Editing a minibinder against the gliding motility protein GldC

The target, GldC from the Bacteroidota/Chlorobiota group: MKKSEIKISVELDEQNIPEKITWDADEKQGEGPSETKSVSLSLWDDETKNTLRIDLWAKDMPVEDMKRFYIDCIGGMAQSILNSTGDEFMSSELNAVCDRFVTHLKNEMS

The starting binder, 69 residues long: QGLLITDSNGQPIPLEFDDDDDDEGKPREKTIIIRLPINDDYSLEITITLTKDKNGKKKLEIEIVIVPN

Modelled complex:
């Protein structure tokens, strides 16, 4: 059996919609797989200079939580861009998008 | 719905069994292997496996492993 660095397992319903998502990693703290309701992975392909994307979300992930998940992802990219490149313009633009999205969600609640 | 995998060329990866392969009681497996170079010595190997057991239950497994070139 090949040793895995990261493993993601998805139970699918009859319409191929995820019902349960678990993940595990070699040397992960804690025992056994962990459950999550949403995964967003981006893997750079240096040969093609393009990105492989893997996005998964469970059937019972609430829409509001899904929106907050992606806002969090964008905010993380803003920090990563700043840390990896020093590009303050790109980072500040993503943070501004996050702020607008947060305001948008608050307006939906009213 | 709930699953979007896009290869590094921007193409969606279809993860579905053929309708003709939809025999009840027979296990099925479809595997896709993608290698992404990291450096001269190593690559990421992504193995995506869709399975259907004898009861018709479906699972998708994604393994990401560092492998030597």
């Amino acid at each position: 059996m090949k040793k895995s660095e990261i493993k993601i397992s998805v139970e699918l319903d009859e319409q191929n919609i995820p019902e349960k998502i678990t993940w595990d990693a070699d040397e992960k703290q804690g025992e056994g797989p962990s459950e999550t309701k949403s995964v967003s992975l981006s893997l750079w392909d240096d040969e093609t200079k393009n990105t492989l994307r893997i996005d998964l979300w469970a059937k019972d992930m609430p829409v509001e939580d899904m929106k907050r998940f992606y806002i969090d992802c964008i905010g993380g990219m803003a920090q990563s861009i700043l840390n990896s490149t020093g590009d303050e313009f790109m980072s500040s633009e993503l943070n501004a998008v996050c702020d607008r999205f947060v305001t948008h969600l608050k307006n939906e609640m009213s | 719905q709930g699953l979007l995998i896009t290869d590094s060329n921007g193409q969606p990866i279809p993860l579905e069994f053929d309708d003709d392969d939809d025999d009840e009681g027979k296990p099925r497996e479809k595997t896709i292997i993608i290698r992404l170079p990291i450096n001269d010595d190593y690559s990421l190997e992504i193995t995506i496996t869709l399975t259907k057991d004898k009861n018709g239950k479906k699972k998708l497994e994604i393994e990401i492993v560092i492998v030597p070139n």

The site is mostly beta strands. Binder strand 1 pairs through its backbone with target R53 to W57, and strand 4 with target E5 to L12. Strands 2 and 3 lie against target L43 and its neighbors.

All structures and binding outcomes here are computed predictions, not measurements. Each design edits the best binder so far, called the parent sequence, and is compared with it.

What does V65A do, given that binder V65 rests against target K2, K3 and S4? It is predicted to be harmless but no better, and is not kept. Alanine only grazes target S4 and E5, so the valine's packing probably contributes little.

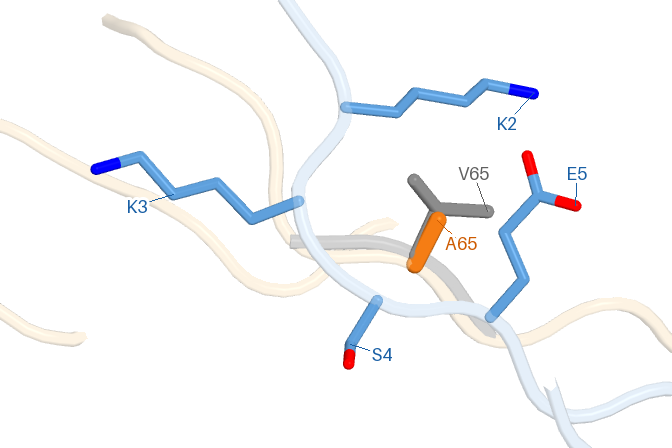
V65A, with the old side chain gray, the new one orange, and target K2, K3, S4 and E5 blue. In every panel, a dashed line is a polar contact in that particular model; only those that persist from model to model count as bonds in the text.

Binder K59 hardly reaches target V10, so how does K59R fare? Predicted binding is about the same, and the parent sequence stays. Arginine forms a salt bridge with target E11, whose benefit may be offset by the cost of stripping water from the charges.

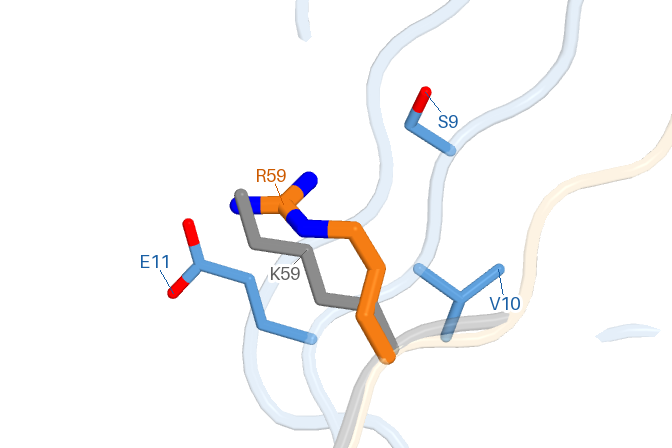
K59R beside target S9, V10 and E11.

What follows from Q1G+T6I, where binder Q1 leans on target I17 and T6 pairs with the backbone of target R53? The design is predicted to bind more tightly and becomes the parent sequence. Glycine makes only light contact around target I17 and W57, while isoleucine keeps the backbone bond. Elsewhere, binder S8 and L15 gain hydrogen bonds to target T48 and N16, respectively. A flexible tip or isoleucine's preference for strands could be responsible.

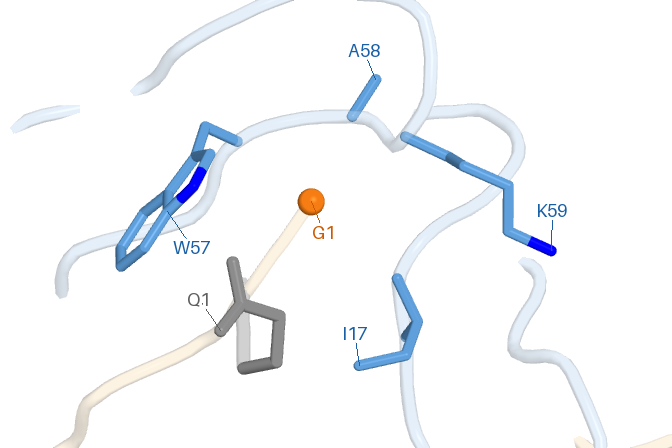
Q1G near target I17, W57, A58 and K59, with the old binder overlaid on the new pose.

Binder L36 sits on target L43 and D45, while E61 touches target S9 and forms a salt bridge with target K7. What about L36Y+E61N? It comes out far behind in the prediction and is dropped. Tyrosine adds target W44 and L52 to its contacts, but binder I46 loses target L52. Asparagine trades the salt bridge for a hydrogen bond to target S9. The ring may crowd its neighbors, though either edit could be at fault.

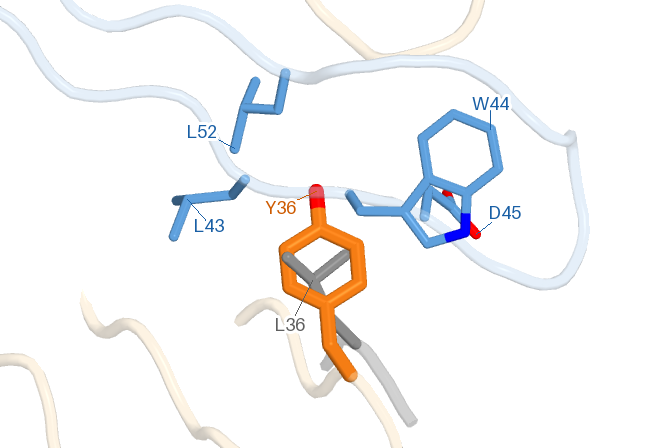
L36Y among target L43, W44, D45 and L52.

How does L36Q+I64L fare, changing that same leucine and the isoleucine paired with target I6? The pair is expected to hurt and is set aside. Glutamine loses target L43, while binder L64 reaches it and keeps its backbone bond. A polar amide may suit this greasy patch poorly, but its effect is not isolated.

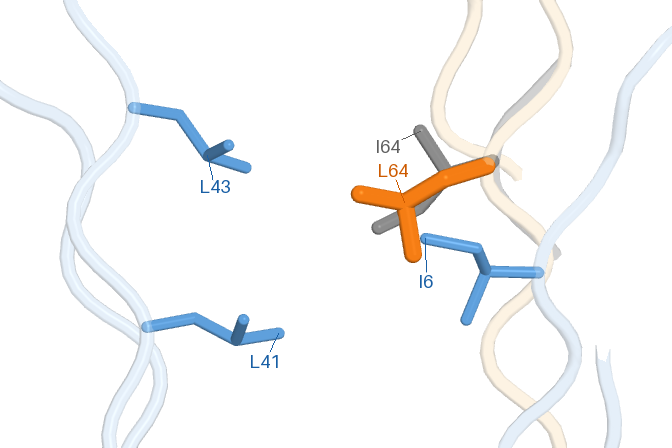
I64L with target I6, L41 and L43.

What if I64P alone replaces the residue paired with target I6? This is computed to be strongly unfavorable and is discarded. The binder can no longer be placed reliably. Proline lacks an amide hydrogen and restricts the backbone, so it probably disrupts strand pairing.

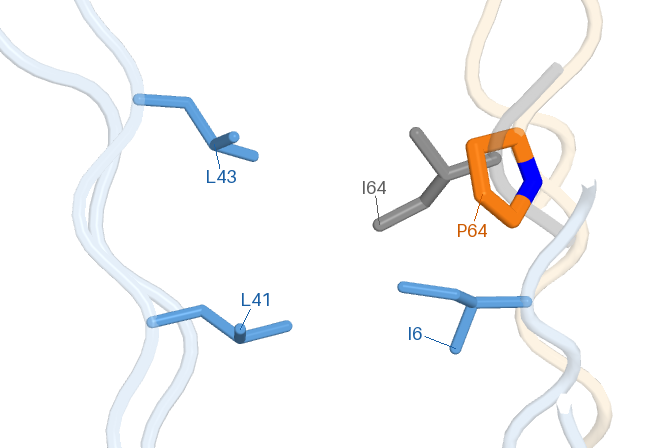
I64P with target I6, L41 and L43.

Binder G1 skims target I17, P18 and W57 to K59. What does G1V do? It is predicted to bind more weakly, so glycine stays. Valine gains no firm contact, and binder L15 and K58 lose hydrogen bonds to target N16 and E14. A side chain here may shift the binder away from that loop.

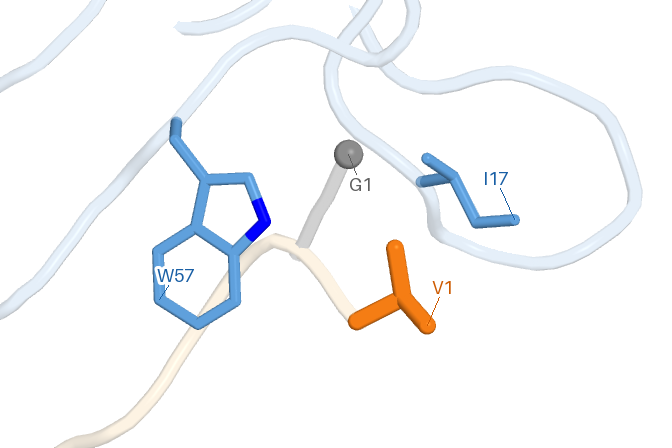
G1V near target I17 and W57, with the old binder overlaid on the new pose.

What comes of L4I+L50I, when binder L4 pairs with target D55 and L50 just brushes target L12? The design comes out level in the prediction and is not adopted. Binder I4 keeps the pairing and meets target W57, and I50 settles against target L12. Added contacts need not improve predicted binding.

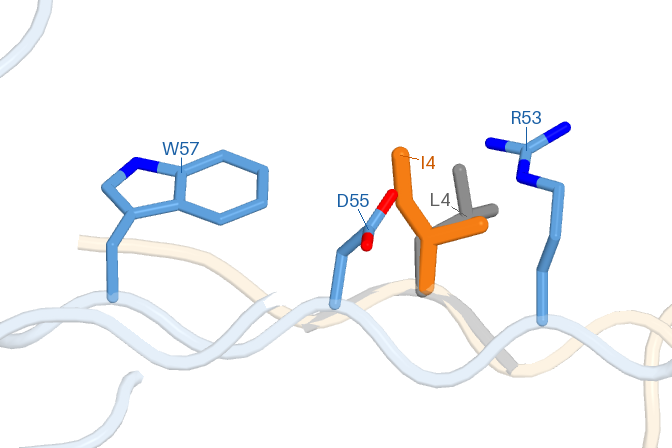
L4I beside target R53, D55 and W57.

Binder L44 makes only slight contact with target L43, while binder I62 pairs with target I8 and lies against target I54. What does L44F+I62K do? It is expected to hurt badly and is not kept. The modelled placement becomes too uncertain to assign new contacts. Lysine probably puts a charge among hydrophobic side chains, though the larger phenylalanine could also disturb the fit.

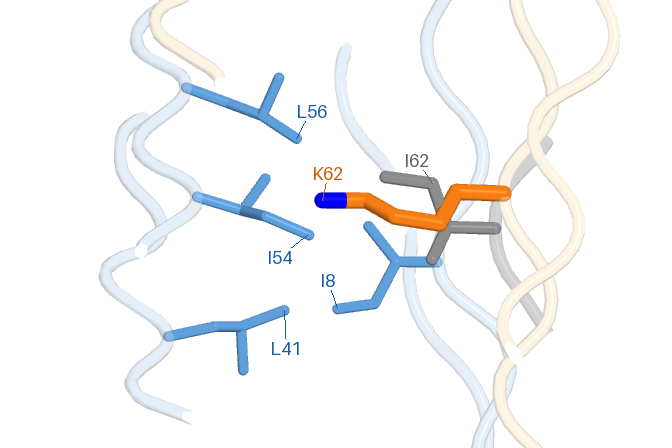
I62K among target I8, L41, I54 and L56.

Binder P37 touches target E47, while K58 pairs with target L12 and hydrogen-bonds to target E14 and N16. How does P37I+K58M compare? It is predicted to be harmful, and the parent sequence stands. Contacts with target E47 and L12 survive, but methionine cannot replace lysine's side-chain hydrogen bonds. That loss is a plausible cause, as is the loss of proline's rigidity.

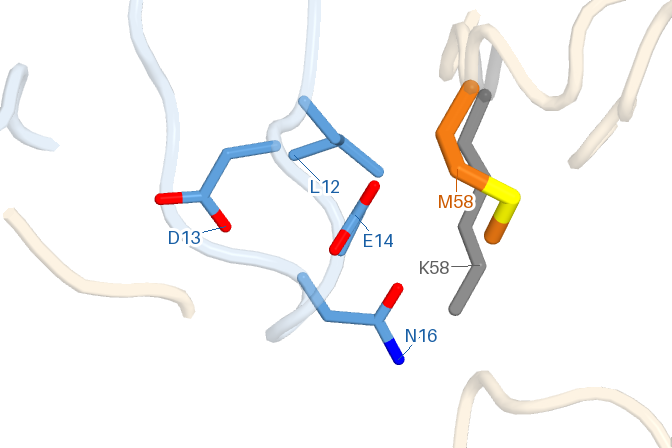
K58M with target L12, D13, E14 and N16.

What happens with G2Y+E63M, where binder G2 pairs with target W57 and E63 lies near the like charge of target E5? The design comes out behind in the prediction and is dropped. Tyrosine spreads over target I17, P18 and W57 to K59, and methionine meets target E5 and K7. Hydrogen bonds to target E14 and N16 disappear, as with G1V, suggesting a cost to bulk near the binder's tip.

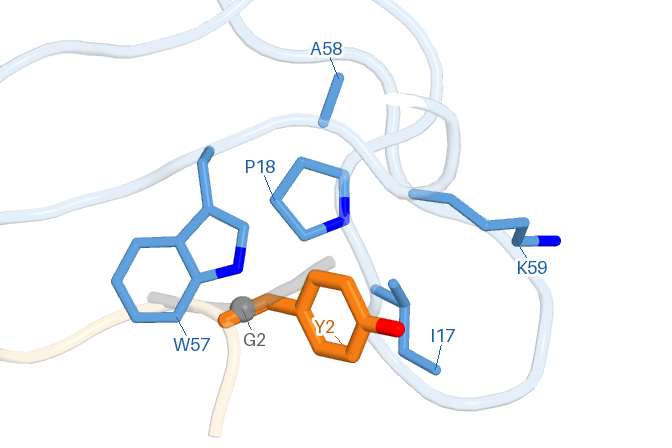
G2Y among target I17, P18, W57, A58 and K59.

Binder L3 rests on target P18. What is the effect of L3V? It is expected to help and enters the parent sequence. Valine contacts both target P18 and L56, and binder L15 now lies against target N16. The shorter, beta-branched side chain favors strands and probably fits this hydrophobic spot more neatly.

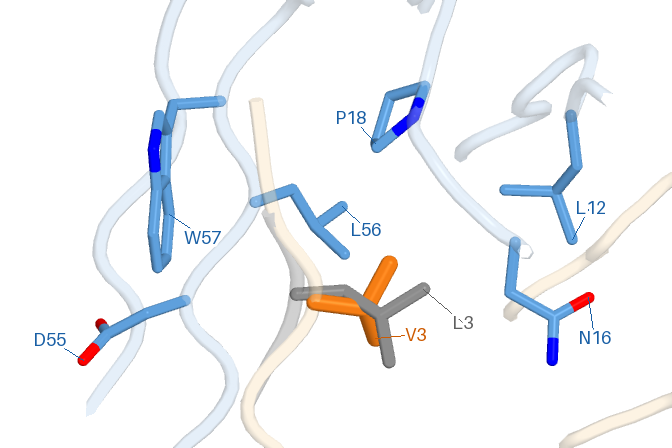
L3V near target N16, P18 and L56.

How does G2V+K59H do, with binder G2 paired to target W57 and binder K59 only grazing target V10 and L12? It is computed to be unfavorable and is not kept. Valine adds packing against target W57 and histidine against target S9, but binder L15 and I46 lose their packing on target N16 and L52. Bulk at position 2 is again a suspect, though histidine may contribute.

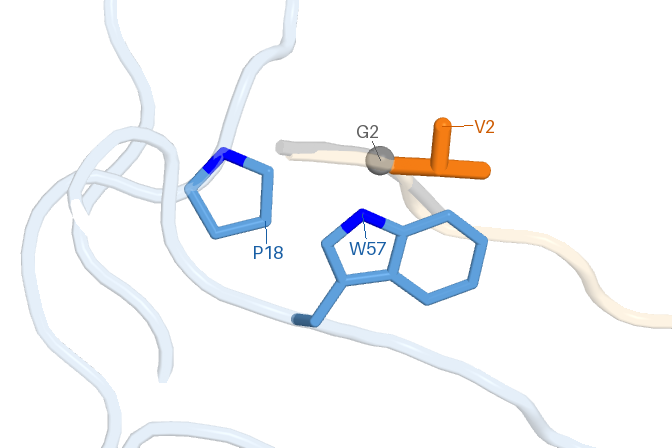
G2V beside target P18 and W57.

Binder E61 touches target S9, and E63 lies against target K7, close to target E5. What does E61V+E63R bring? It comes out ahead in the prediction and is carried forward. Arginine forms a salt bridge with target E5 despite the nearby positive charge of target K7, which valine also contacts. Turning repulsion into attraction is a likely benefit, and valine may steady the strand.

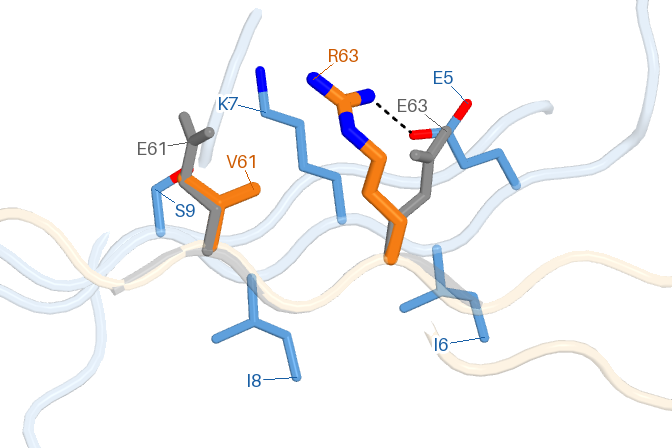
E61V+E63R across from target E5, K7 and S9.

What about I34L+L60I, where binder I34 scarcely meets target L52 and L60 pairs with and rests on target V10? The pair is expected to hurt and is left out. Leucine now sits against target L52 and isoleucine adds target L12, but binder L15 loses its hold on target N16. Altered branching may disturb the neighboring fit.

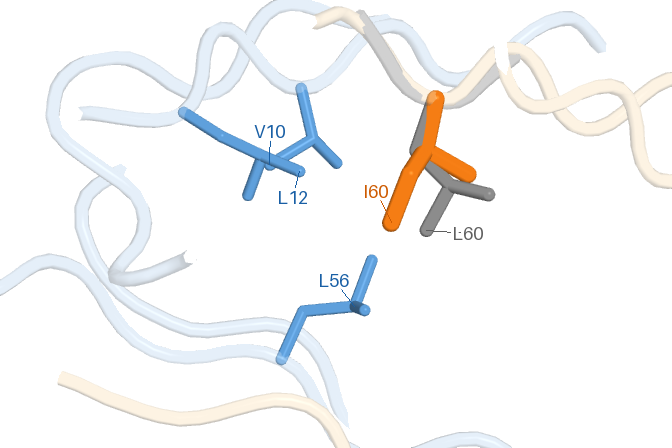
L60I with target V10, L12 and L56.

Binder L4 pairs with target D55, and N9 lightly touches target T48. Does L4T+N9L matter? It is predicted to be harmless, with no gain, so the parent sequence stays. Threonine keeps the pairing and leucine leans on target T48. Together with L4I, this suggests that position 4 works mainly through its backbone.

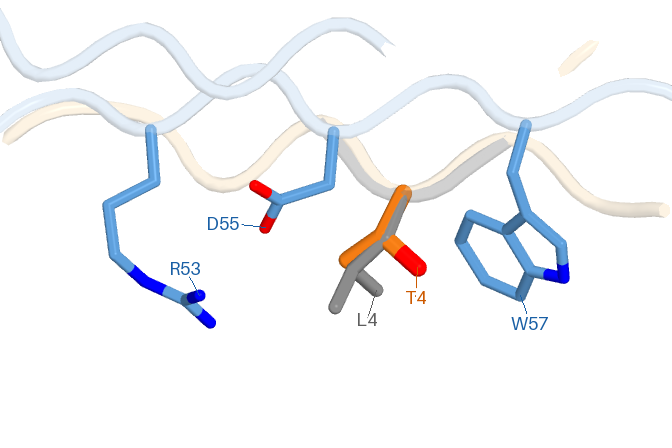
L4T beside target R53, D55 and W57.

What of L4F+S8Y, changing binder L4 again along with the serine that hydrogen-bonds to target D45, T48 and N50? The design is predicted to bind more weakly and is dropped. Tyrosine still touches target D45 and N50 but loses serine's bonds, and strand 1 loses its pairing with target D55 and W57. Either ring could be prying the strand away.

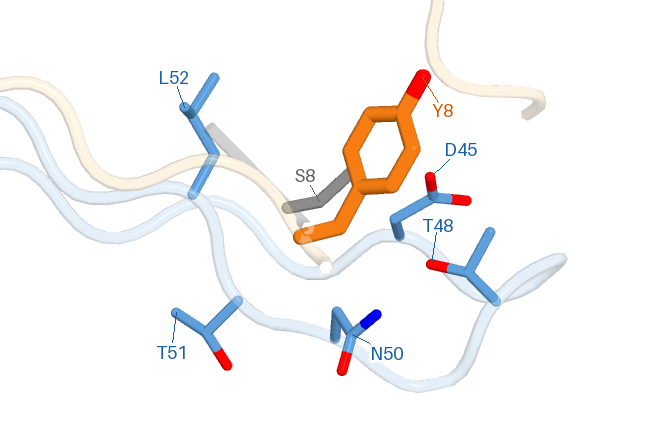
S8Y among target D45, T48 and N50.

Binder G2 pairs with target W57, while I62 pairs with target I8 and presses on target I54. How does G2P+I62V fare? It is predicted to be very harmful and is discarded. Both backbone pairings persist and proline contacts target I17, P18 and W57, but valine falls short of target I54 and binder L15 leaves target N16. Lost hydrophobic packing, a stiffened tip or both may explain it.

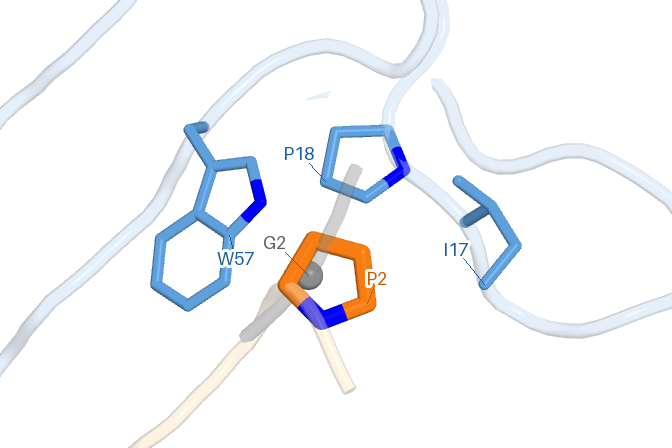
G2P near target I17, P18 and W57.

The best design carries Q1G+L3V+T6I+E61V+E63R. It comes out far ahead of the start in the prediction, with a confidently modelled interface.

Its sequence: GGVLIIDSNGQPIPLEFDDDDDDEGKPREKTIIIRLPINDDYSLEITITLTKDKNGKKKLVIRIVIVPN

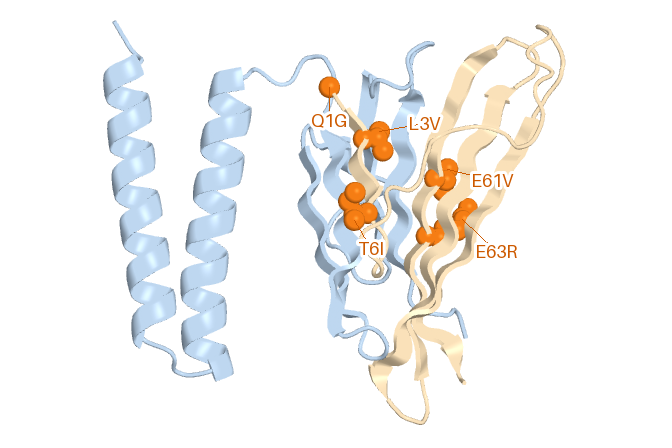
The final complex, with the target pale blue, the binder pale orange and the changed side chains as orange spheres.

Against GldC, the predictions favor backbone pairing through binder positions 2, 4 and 6 on one strand and 58, 60, 62 and 64 on the other. They favor glycine at 1 and probably 2, and valine at 3 against target P18 and L56, while 4 accepts leucine, isoleucine or threonine. Paired edits point, less firmly, to leucine at 36 over target L43, isoleucine at 62 against target I54, serine at 8 and lysine at 58 for hydrogen bonds to the target's loops, and valine at 61 with arginine at 63 opposite target K7 and E5.

The predictions disfavor proline at 64 and bulk at the binder's tip. Charge at 62 and aromatic rings at 4, 8, 36 or 44 also look risky, though none is tested alone.